# Nanobody substitutions against a putative pre-16S rRNA nuclease

The target is a bacterial putative pre-16S rRNA nuclease: MGRILGVDVGTRTLGLALSDEGGTVAMPLSVIRRSGLRRDIADLARLVREREVTEIVVGLPLGLDGAPGAMAEEARVVADRLAEATGLPVHRWDERLSTVAAERALLEADLSRRKRKRVVDKVAAALILQAFLDRRALGRAP

The starting nanobody, numbered sequentially along its chain, is: QVQLQESGGGLVQAGGSLRLSCAASGNSYSKIFMGWYRQAPGKEREFVAAIRLLGITNYADSVKGRFTISRDNAKNTVYLQMNSLKPEDTAVYYCASLFAGYWGQGTQVTVSS

Predicted starting complex, target first:
């Protein structure tokens, strides 16, 4: 079975997570410092090949009214370019359809400002991917 | 920095029940996603169950309907209730902090026929 890659697109970083082989549990993989869209996509495509990734999930941080902000538009661009570069299914995950926002808020409530940024950067892709896996397990496709 | 202590393992007859406990200490980051894995002799470690901070649970197909993972936030403890045990459930069970990458020492569960 191939693995599923989760991607959290930030302004300065890309957070990455991988599923287990059974597609049940997402685990944090790494955080990449962004170096421009073209290079970022090339680096991700290489990782996709090395890790035998068969599907990609990219989080869309939509606002409460559903309007995309600048970061949601950037995430969509990354998703589109990954689909082109890899030929793989790329799921665009609306973060409002899951517990991701609530889980981030609970973590942020428990952490100092400095620790909060580091924790969120480190785990955000895993939260996104896990929400996707949970919904798939319930028989609901994104 | 993170400490995970399992308890509750032992010998049990097929069809019986056990409850495993995992007491966790450390920062709140380490408690976001807690789980249980098991390793039988001669086999690779395999996923059993997991629970997230908001109580969302995941189970391996082989244990669905028989095992229940739960959490007591006041005690910082995660539980694995194992019912209708089978000899195939015999393994060392490990508690894990999945996002932090820490593992407990393991507790033996032996199910006799």
């Amino acid at each position: 079975m191939g693995r599923i890659l989760g991607v959290d697109v930030g302004t300065r970083t890309l957070g990455l997570a991988l599923s287990d082989e059974g597609g049940t549990v997402a685990m944090p993989l790494s955080v990449i410092r962004r170096s421009g869209l073209r290079r970022d996509i090339a680096d991700l495509a290489r990782l996709v090949r090395e890790r035998e990734v068969t599907e990609i999930v990219v989080g869309l941080p939509l606002g409460l009214d559903g309007a995309p902000g600048a970061m949601a538009e950037e995430a969509r661009v990354v998703a589109d370019r990954l689909a082109e570069a890899t030929g793989l299914p790329v799921h665009r995950w609306d973060e409002r359809l899951s517990t991701v926002a609530a889980e981030r808020a609970l973590l942020e409530a428990d952490l100092s400002r400095r620790k909060r940024k580091r924790v969120v950067d480190k785990v955000a892709a895993a939260l996104i991917l896990q929400a996707f896996l949970d919904r798939r397990a319930l028989g609901r496709a994104p | 920095q993170v400490q995970l202590q399992e308890s509750g393992g032992g010998l049990v007859q097929a069809g019986g029940s056990l409850r495993l406990s995992c007491a966790a200490s450390g920062n709140s980051y380490s408690k976001i996603f807690m789980g249980w894995y098991r390793q039988a002799p001669g086999k690779e470690r395999e996923f059993v169950a997991a629970i997230r901070l908001l109580g969302i649970t995941n189970y391996a197909d082989s244990v669905k309907g028989r095992f229940t993972i739960s959490r007591d936030n006041a005690k910082n403890t995660v539980y694995l209730q194992m019912n209708s045990l089978k000899p195939e459930d015999t393994a060392v069970y490990y508690c894990a902090s999945l996002f932090a990458g820490y593992w407990g020492q393991g507790t033996q569960v032996t199910v006799s026929s």

All structures and binding effects here come from computation, not measurement.

## Step 1

Problem: Only variants predicted to beat the parent, the best design so far, go forward. Does the binder substitution Ile56Pro qualify?

Solution: It qualifies; predicted binding goes up, and this variant becomes the parent. In the CDR2 loop, Ile56 rests against target Thr99, whereas proline only grazes Thr99 and Asp134. Elsewhere, binder Ser28 gains a hydrogen bond to target Asp110. Proline restricts the backbone, so the benefit may come from loop shape more than direct contact.

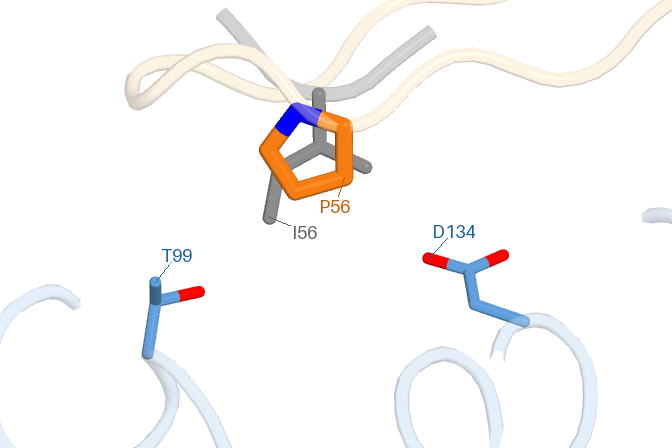
Ile56Pro, with the old side chain gray, the new one orange, and target Thr99 and Asp134 blue. The close-ups each come from a single predicted structure, whose polar contacts are dashed; the description keeps to bonds found in a majority of the models.

## Step 2

Problem: Do Ser28Asn, Arg52Trp and Leu54Phe together make a better binder?

Solution: No, they are predicted to make a far worse one, and the parent stays. In the parent, Ser28 in CDR1 hydrogen-bonds to target Asp110. In CDR2, Arg52 forms salt bridges with target Glu103 and Asp134, and Leu54 lies along target Thr99, Ala102, Glu103 and Leu106. The variant cannot be placed reliably on the target. Losing the positive charge is a plausible cause, but this step cannot separate the substitutions.

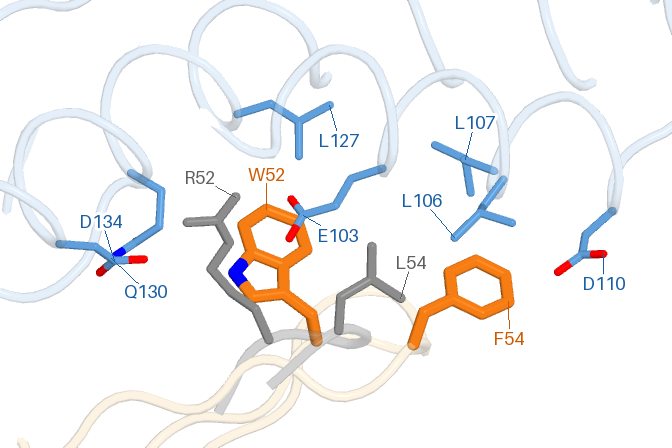
Arg52Trp and Leu54Phe, with target residues including Glu103, Leu106 and Asp134.

## Step 3

Problem: Would leaving Leu98Trp off a test panel mean missing a better binder?

Solution: No; predicted binding declines sharply, so it is dropped. Leu98 in CDR3 contacts target Met27, and tryptophan reaches Val25 as well. That added contact does not explain the loss, though the large, rigid ring may be hard to accommodate.

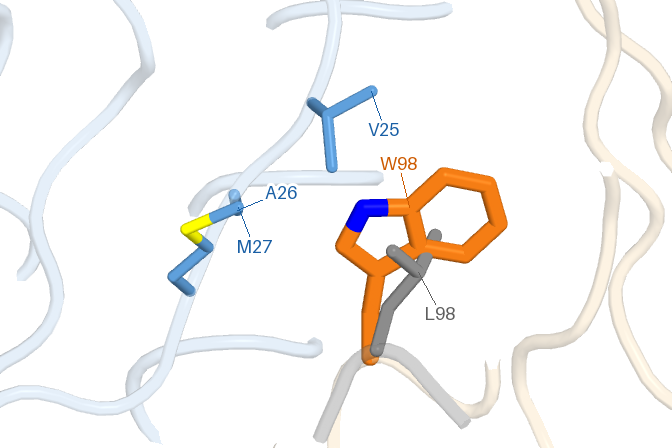
Leu98Trp beside target Val25, Ala26 and Met27.

## Step 4

Problem: Is there any binding benefit from Asn27Gly, Ile32Leu and Pro56Leu?

Solution: None; the set is a predicted liability and is discarded. In CDR1, position 27 has no lasting target contact before or after, while Leu32 loses the contact Ile32 makes with target Leu107. Binder Leu56, like proline, only brushes target Thr99 and Asp134. Lost hydrophobic packing or looser loops could each contribute.

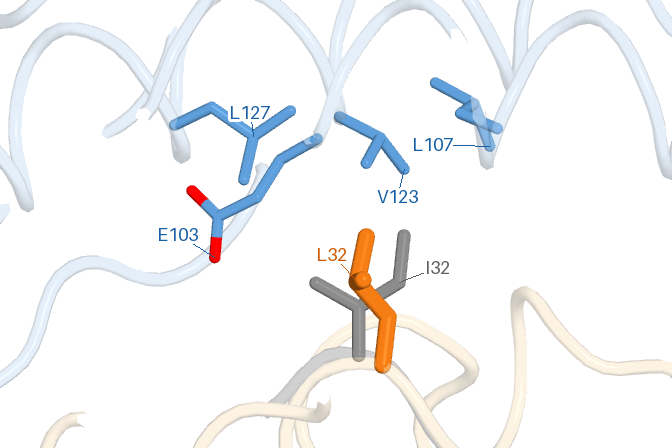
Ile32Leu with target Glu103, Leu107, Val123 and Leu127.

## Step 5

Problem: Does the Arg52Trp variant bind more tightly or more loosely than the parent?

Solution: Far more loosely, by prediction, so Arg52 stays. Besides its salt bridges to target Glu103 and Asp134, the arginine hydrogen-bonds to target Thr99 and leans on Gln130. Tryptophan is large but cannot balance the two acidic side chains, and no reliable binding arrangement emerges. This substitution alone could account for the result of step 2.

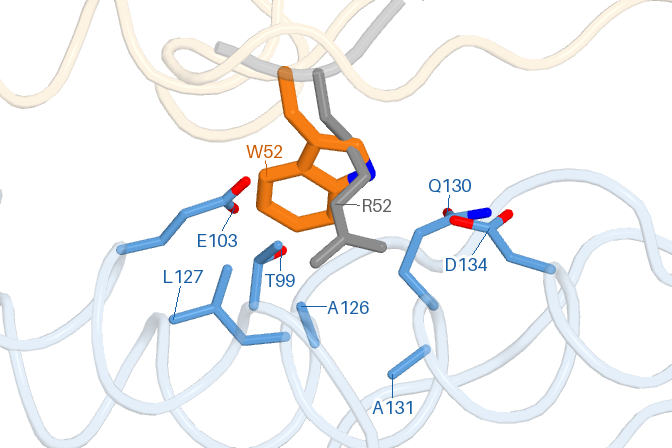
Arg52Trp among target residues including Thr99, Glu103, Gln130 and Asp134.

## Step 6

Problem: The budget covers only variants that improve binding. Does Arg52Thr qualify?

Solution: It doesn't; computed binding falls steeply, and the parent stands. Threonine can hydrogen-bond, but it is neutral and probably too short to span target Glu103 and Asp134. The binder's placement again becomes uncertain, suggesting that tryptophan's bulk is not the whole problem.

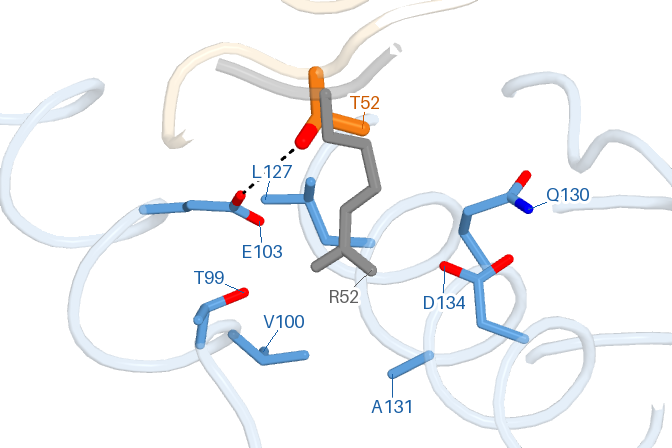
Arg52Thr with target residues including Thr99, Glu103 and Asp134.

## Step 7

Problem: Does Arg52Ser make this nanobody a better binder?

Solution: No, a much worse one in the prediction, with no dependable bound structure, and Arg52 is kept. Aromatic, branched and small polar replacements all fare badly. The likely requirement is a long, positive side chain between target Glu103 and Asp134.

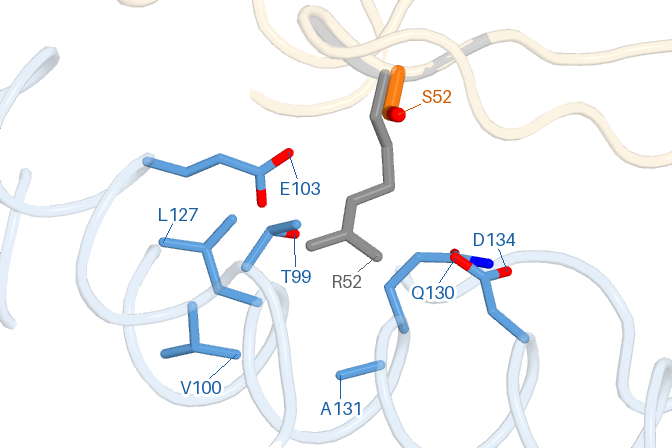
Arg52Ser with target residues including Glu103, Gln130 and Asp134.

## Step 8

Problem: Would dropping Phe33Val from the panel mean missing a better binder?

Solution: No, drop it; expected binding declines greatly. Phe33 in CDR1 lies against target Val25 and Gln130, and with valine the complex cannot be modelled with confidence. Valine is also hydrophobic, so the ring's reach and broad face probably matter.

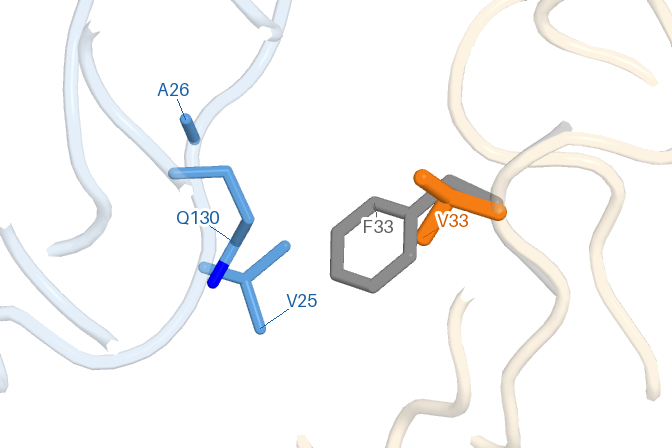
Phe33Val beside target Val25, Ala26 and Gln130.

## Step 9

Problem: Does Ser28Thr bring any binding benefit?

Solution: Yes, a predicted benefit, and it joins Pro56 in the parent. Threonine preserves serine's backbone and side-chain hydrogen bonds to target Asp110 and adds contact with target Leu107. Its extra methyl group plausibly supplies packing without sacrificing the hydroxyl. Neighbours adjust too: binder Tyr29 gains target Val123, binder Ile32 trades target Leu107 for Glu103 and Leu127, and binder Phe33 loses target Val25.

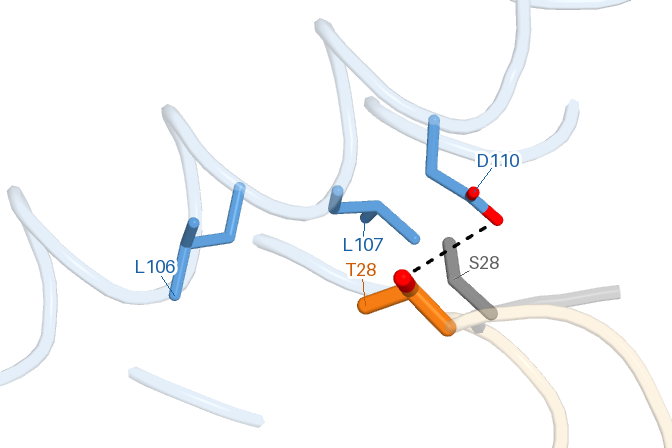
Ser28Thr beside target Leu106, Leu107 and Asp110.

## Step 10

Problem: Does Pro56Ile tighten or loosen binding relative to the parent?

Solution: It loosens predicted binding, so proline stays. Isoleucine restores packing against target Thr99, but binder Ile32 loses target Glu103, binder Arg52 loses target Ala131, and binder Asn58 loses its hydrogen bond to the backbone of target Thr24. As in step 1, proline seems to help position other residues in this background.

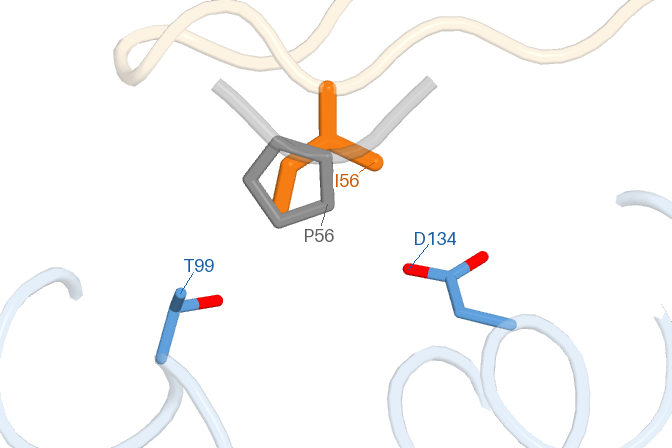
Pro56Ile beside target Thr99 and Asp134.

## Step 11

Problem: Only improved binders earn a place. Does Leu98Ala qualify?

Solution: It doesn't; predicted binding drops heavily, and Leu98 is retained. In this parent the leucine only skims target Val25 and Met27, yet alanine leaves no trustworthy placement. Such light contacts do not explain the loss. Since tryptophan also fares badly, a leucine-sized side chain may be needed to support CDR3.

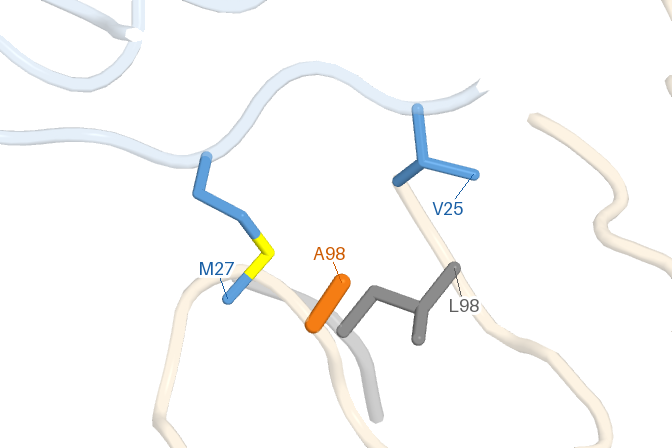
Leu98Ala beside target Val25 and Met27.

## Step 12

Problem: Do Ile32Val, Phe33Met and Asn58Tyr make a better binder?

Solution: No, a far worse one as modelled, so the parent is unchanged. Binder Val32 touches target Leu107 in place of Glu103 and Leu127, while binder Met33 still meets target Gln130. In the framework, Tyr58 keeps a hydrogen bond to target Asp134 and packs against it and Gln130, but loses the bond to the target's Thr24 backbone.

Binder Leu98 settles against target Met27, but binder Thr28 loses target Leu107, and binder Arg52 loses packing with target Glu103 and Ala131. The larger tyrosine might disturb the arginine, though no single substitution can be blamed.

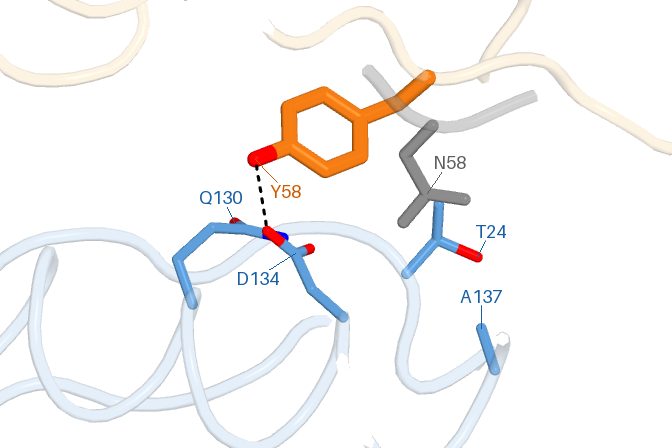
Asn58Tyr with target Thr24, Gln130, Asp134 and Ala137.

## Step 13

Problem: Would omitting Ala100Gly mean missing a better binder?

Solution: No, leave it out; computed binding declines severely. Neither residue at this CDR3 position holds a steady target contact, and the one loss, between binder Thr28 and target Leu107, hardly explains the result. Glycine may make the loop too flexible next to binder Phe99, which meets a hydrophobic patch on the target.

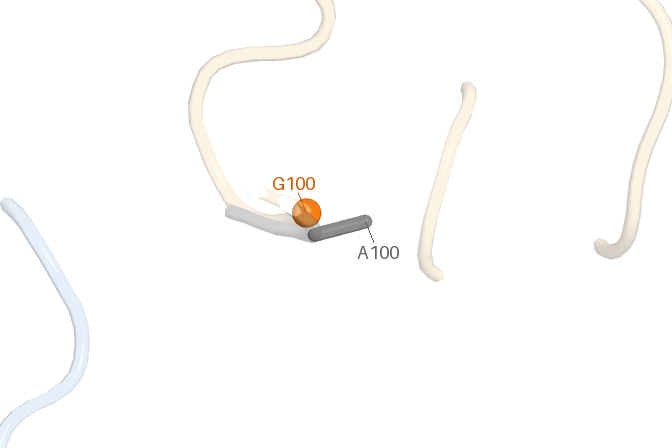
Ala100Gly, with no target residue near enough to be drawn.

## Step 14

Problem: Is there any binding benefit from Leu54Phe, Leu98Met and Phe99Ile?

Solution: None; together they are a large predicted liability and are not kept. The parent's Leu54 lies along the target helix from Thr99 to Leu106, its Leu98 grazes target Val25 and Met27, and its Phe99 nestles among target Pro28, Val123, Ala126 and Leu127. The variant has no convincing bound structure. All three replacements remain hydrophobic, which suggests that shape matters, although their separate effects are unknown.

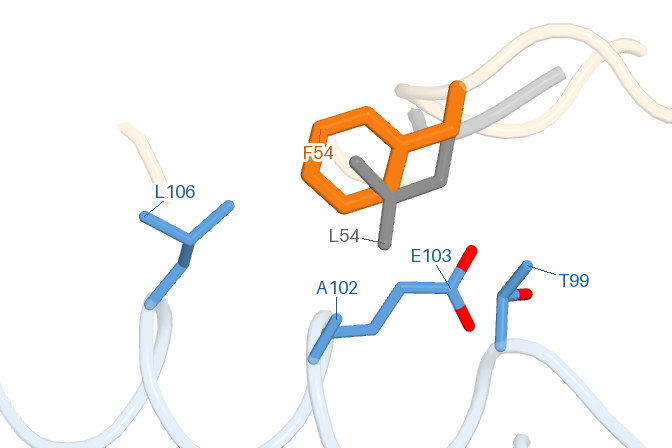
Leu54Phe beside target Thr99, Ala102, Glu103 and Leu106.

## Step 15

Problem: With Asn27Arg, Thr28Arg and Leu53Met, is binding tighter or looser than the parent's?

Solution: Looser, according to the prediction, and the parent remains. Binder Asn27 lightly touches target Asp110 and Leu111, whereas Arg27 puts a positive charge near target Lys115. Binder Arg28 keeps the backbone hydrogen bond to target Asp110 but loses the side-chain bond and the Leu107 contact. In CDR2, Met53 gives up leucine's faint contacts with target Glu103 and Leu106, and binder Tyr29 and Ile32 both shift onto target Leu107. Charge repulsion and the missing hydroxyl are plausible causes, but neither is isolated.

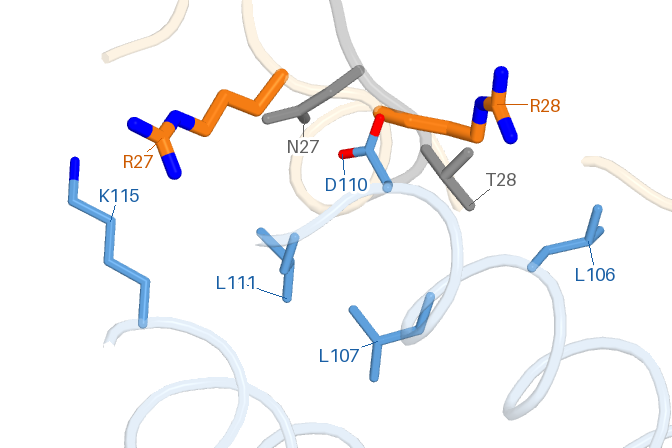
Thr28Arg and Asn27Arg with target residues including Leu107, Asp110 and Lys115.

## Step 16

Problem: Going forward requires improved binding. Does the combination of Leu54Tyr, Pro56Ile and Gly101Val qualify?

Solution: It qualifies; predicted binding rises, and all three are kept. Binder Tyr54 retains only target Thr99 from leucine's partners, and binder Ile56 grazes target Thr99 and Asp134 as proline does. In CDR3, Val101 reaches target Val119, where glycine has no steady contact.

The binder also shifts on the target. Its Ile32 gains target Leu106 and Leu107 and its Phe33 regains target Val25, while its Thr28 loses target Leu107 and its Tyr29 loses target Val119 and Val123. The new valine contact may help, but the credit belongs to the set. Pro56Ile alone is unfavorable in step 10, so its cost is apparently outweighed or removed here.

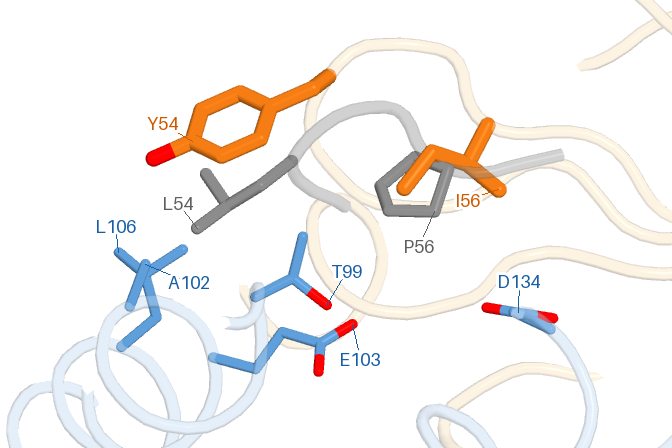
Leu54Tyr and Pro56Ile with target residues including Thr99, Leu106 and Asp134.

## What the predictions favor

The best design comes from step 16 and differs from the start by Ser28Thr, Leu54Tyr and Gly101Val. It is predicted to bind far better than the start, with a confidently modelled interface.

Its sequence is: QVQLQESGGGLVQAGGSLRLSCAASGNTYSKIFMGWYRQAPGKEREFVAAIRLYGITNYADSVKGRFTISRDNAKNTVYLQMNSLKPEDTAVYYCASLFAVYWGQGTQVTVSS

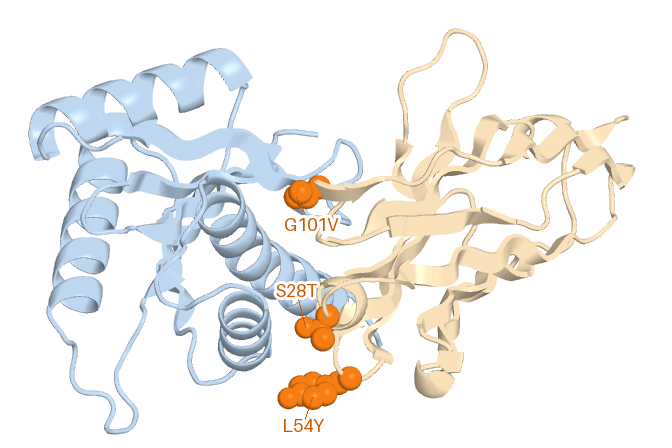
The final complex, with the target pale blue, the binder pale orange, and side chains that differ from the start as orange spheres.

The predictions favor a binder with polar anchors set among closely fitted hydrophobic residues. The clearest anchor is Arg52, long and positive, bridging target Glu103 and Asp134. Binder Asn58 also hydrogen-bonds to target Asp134, and a small hydroxyl side chain at binder position 28, preferably threonine, suits target Asp110.

For hydrophobic cover, the binder's aromatic Phe33 and Phe47 meet target Val25, and its Phe99 sits among target Pro28, Ala126, Leu127 and Gln130. Binder Tyr29, Ile32, Leu53 and Tyr54 line the target surface from Thr99 to Leu111. Binder Leu98 now meets target Leu107 and Val123, and binder Val101 meets target Val119. Of these, only Phe33 and Leu98 are tested by single substitutions.

The predictions argue against neutral replacements for binder Arg52, shrinking Phe33 to valine, making Leu98 much larger or smaller, and putting glycine at position 100. More tentatively, they discourage a positive charge near target Lys115. Proline at binder position 56 is preferred when changed alone, yet the best design has isoleucine, so that choice should be judged together with the rest of the interface.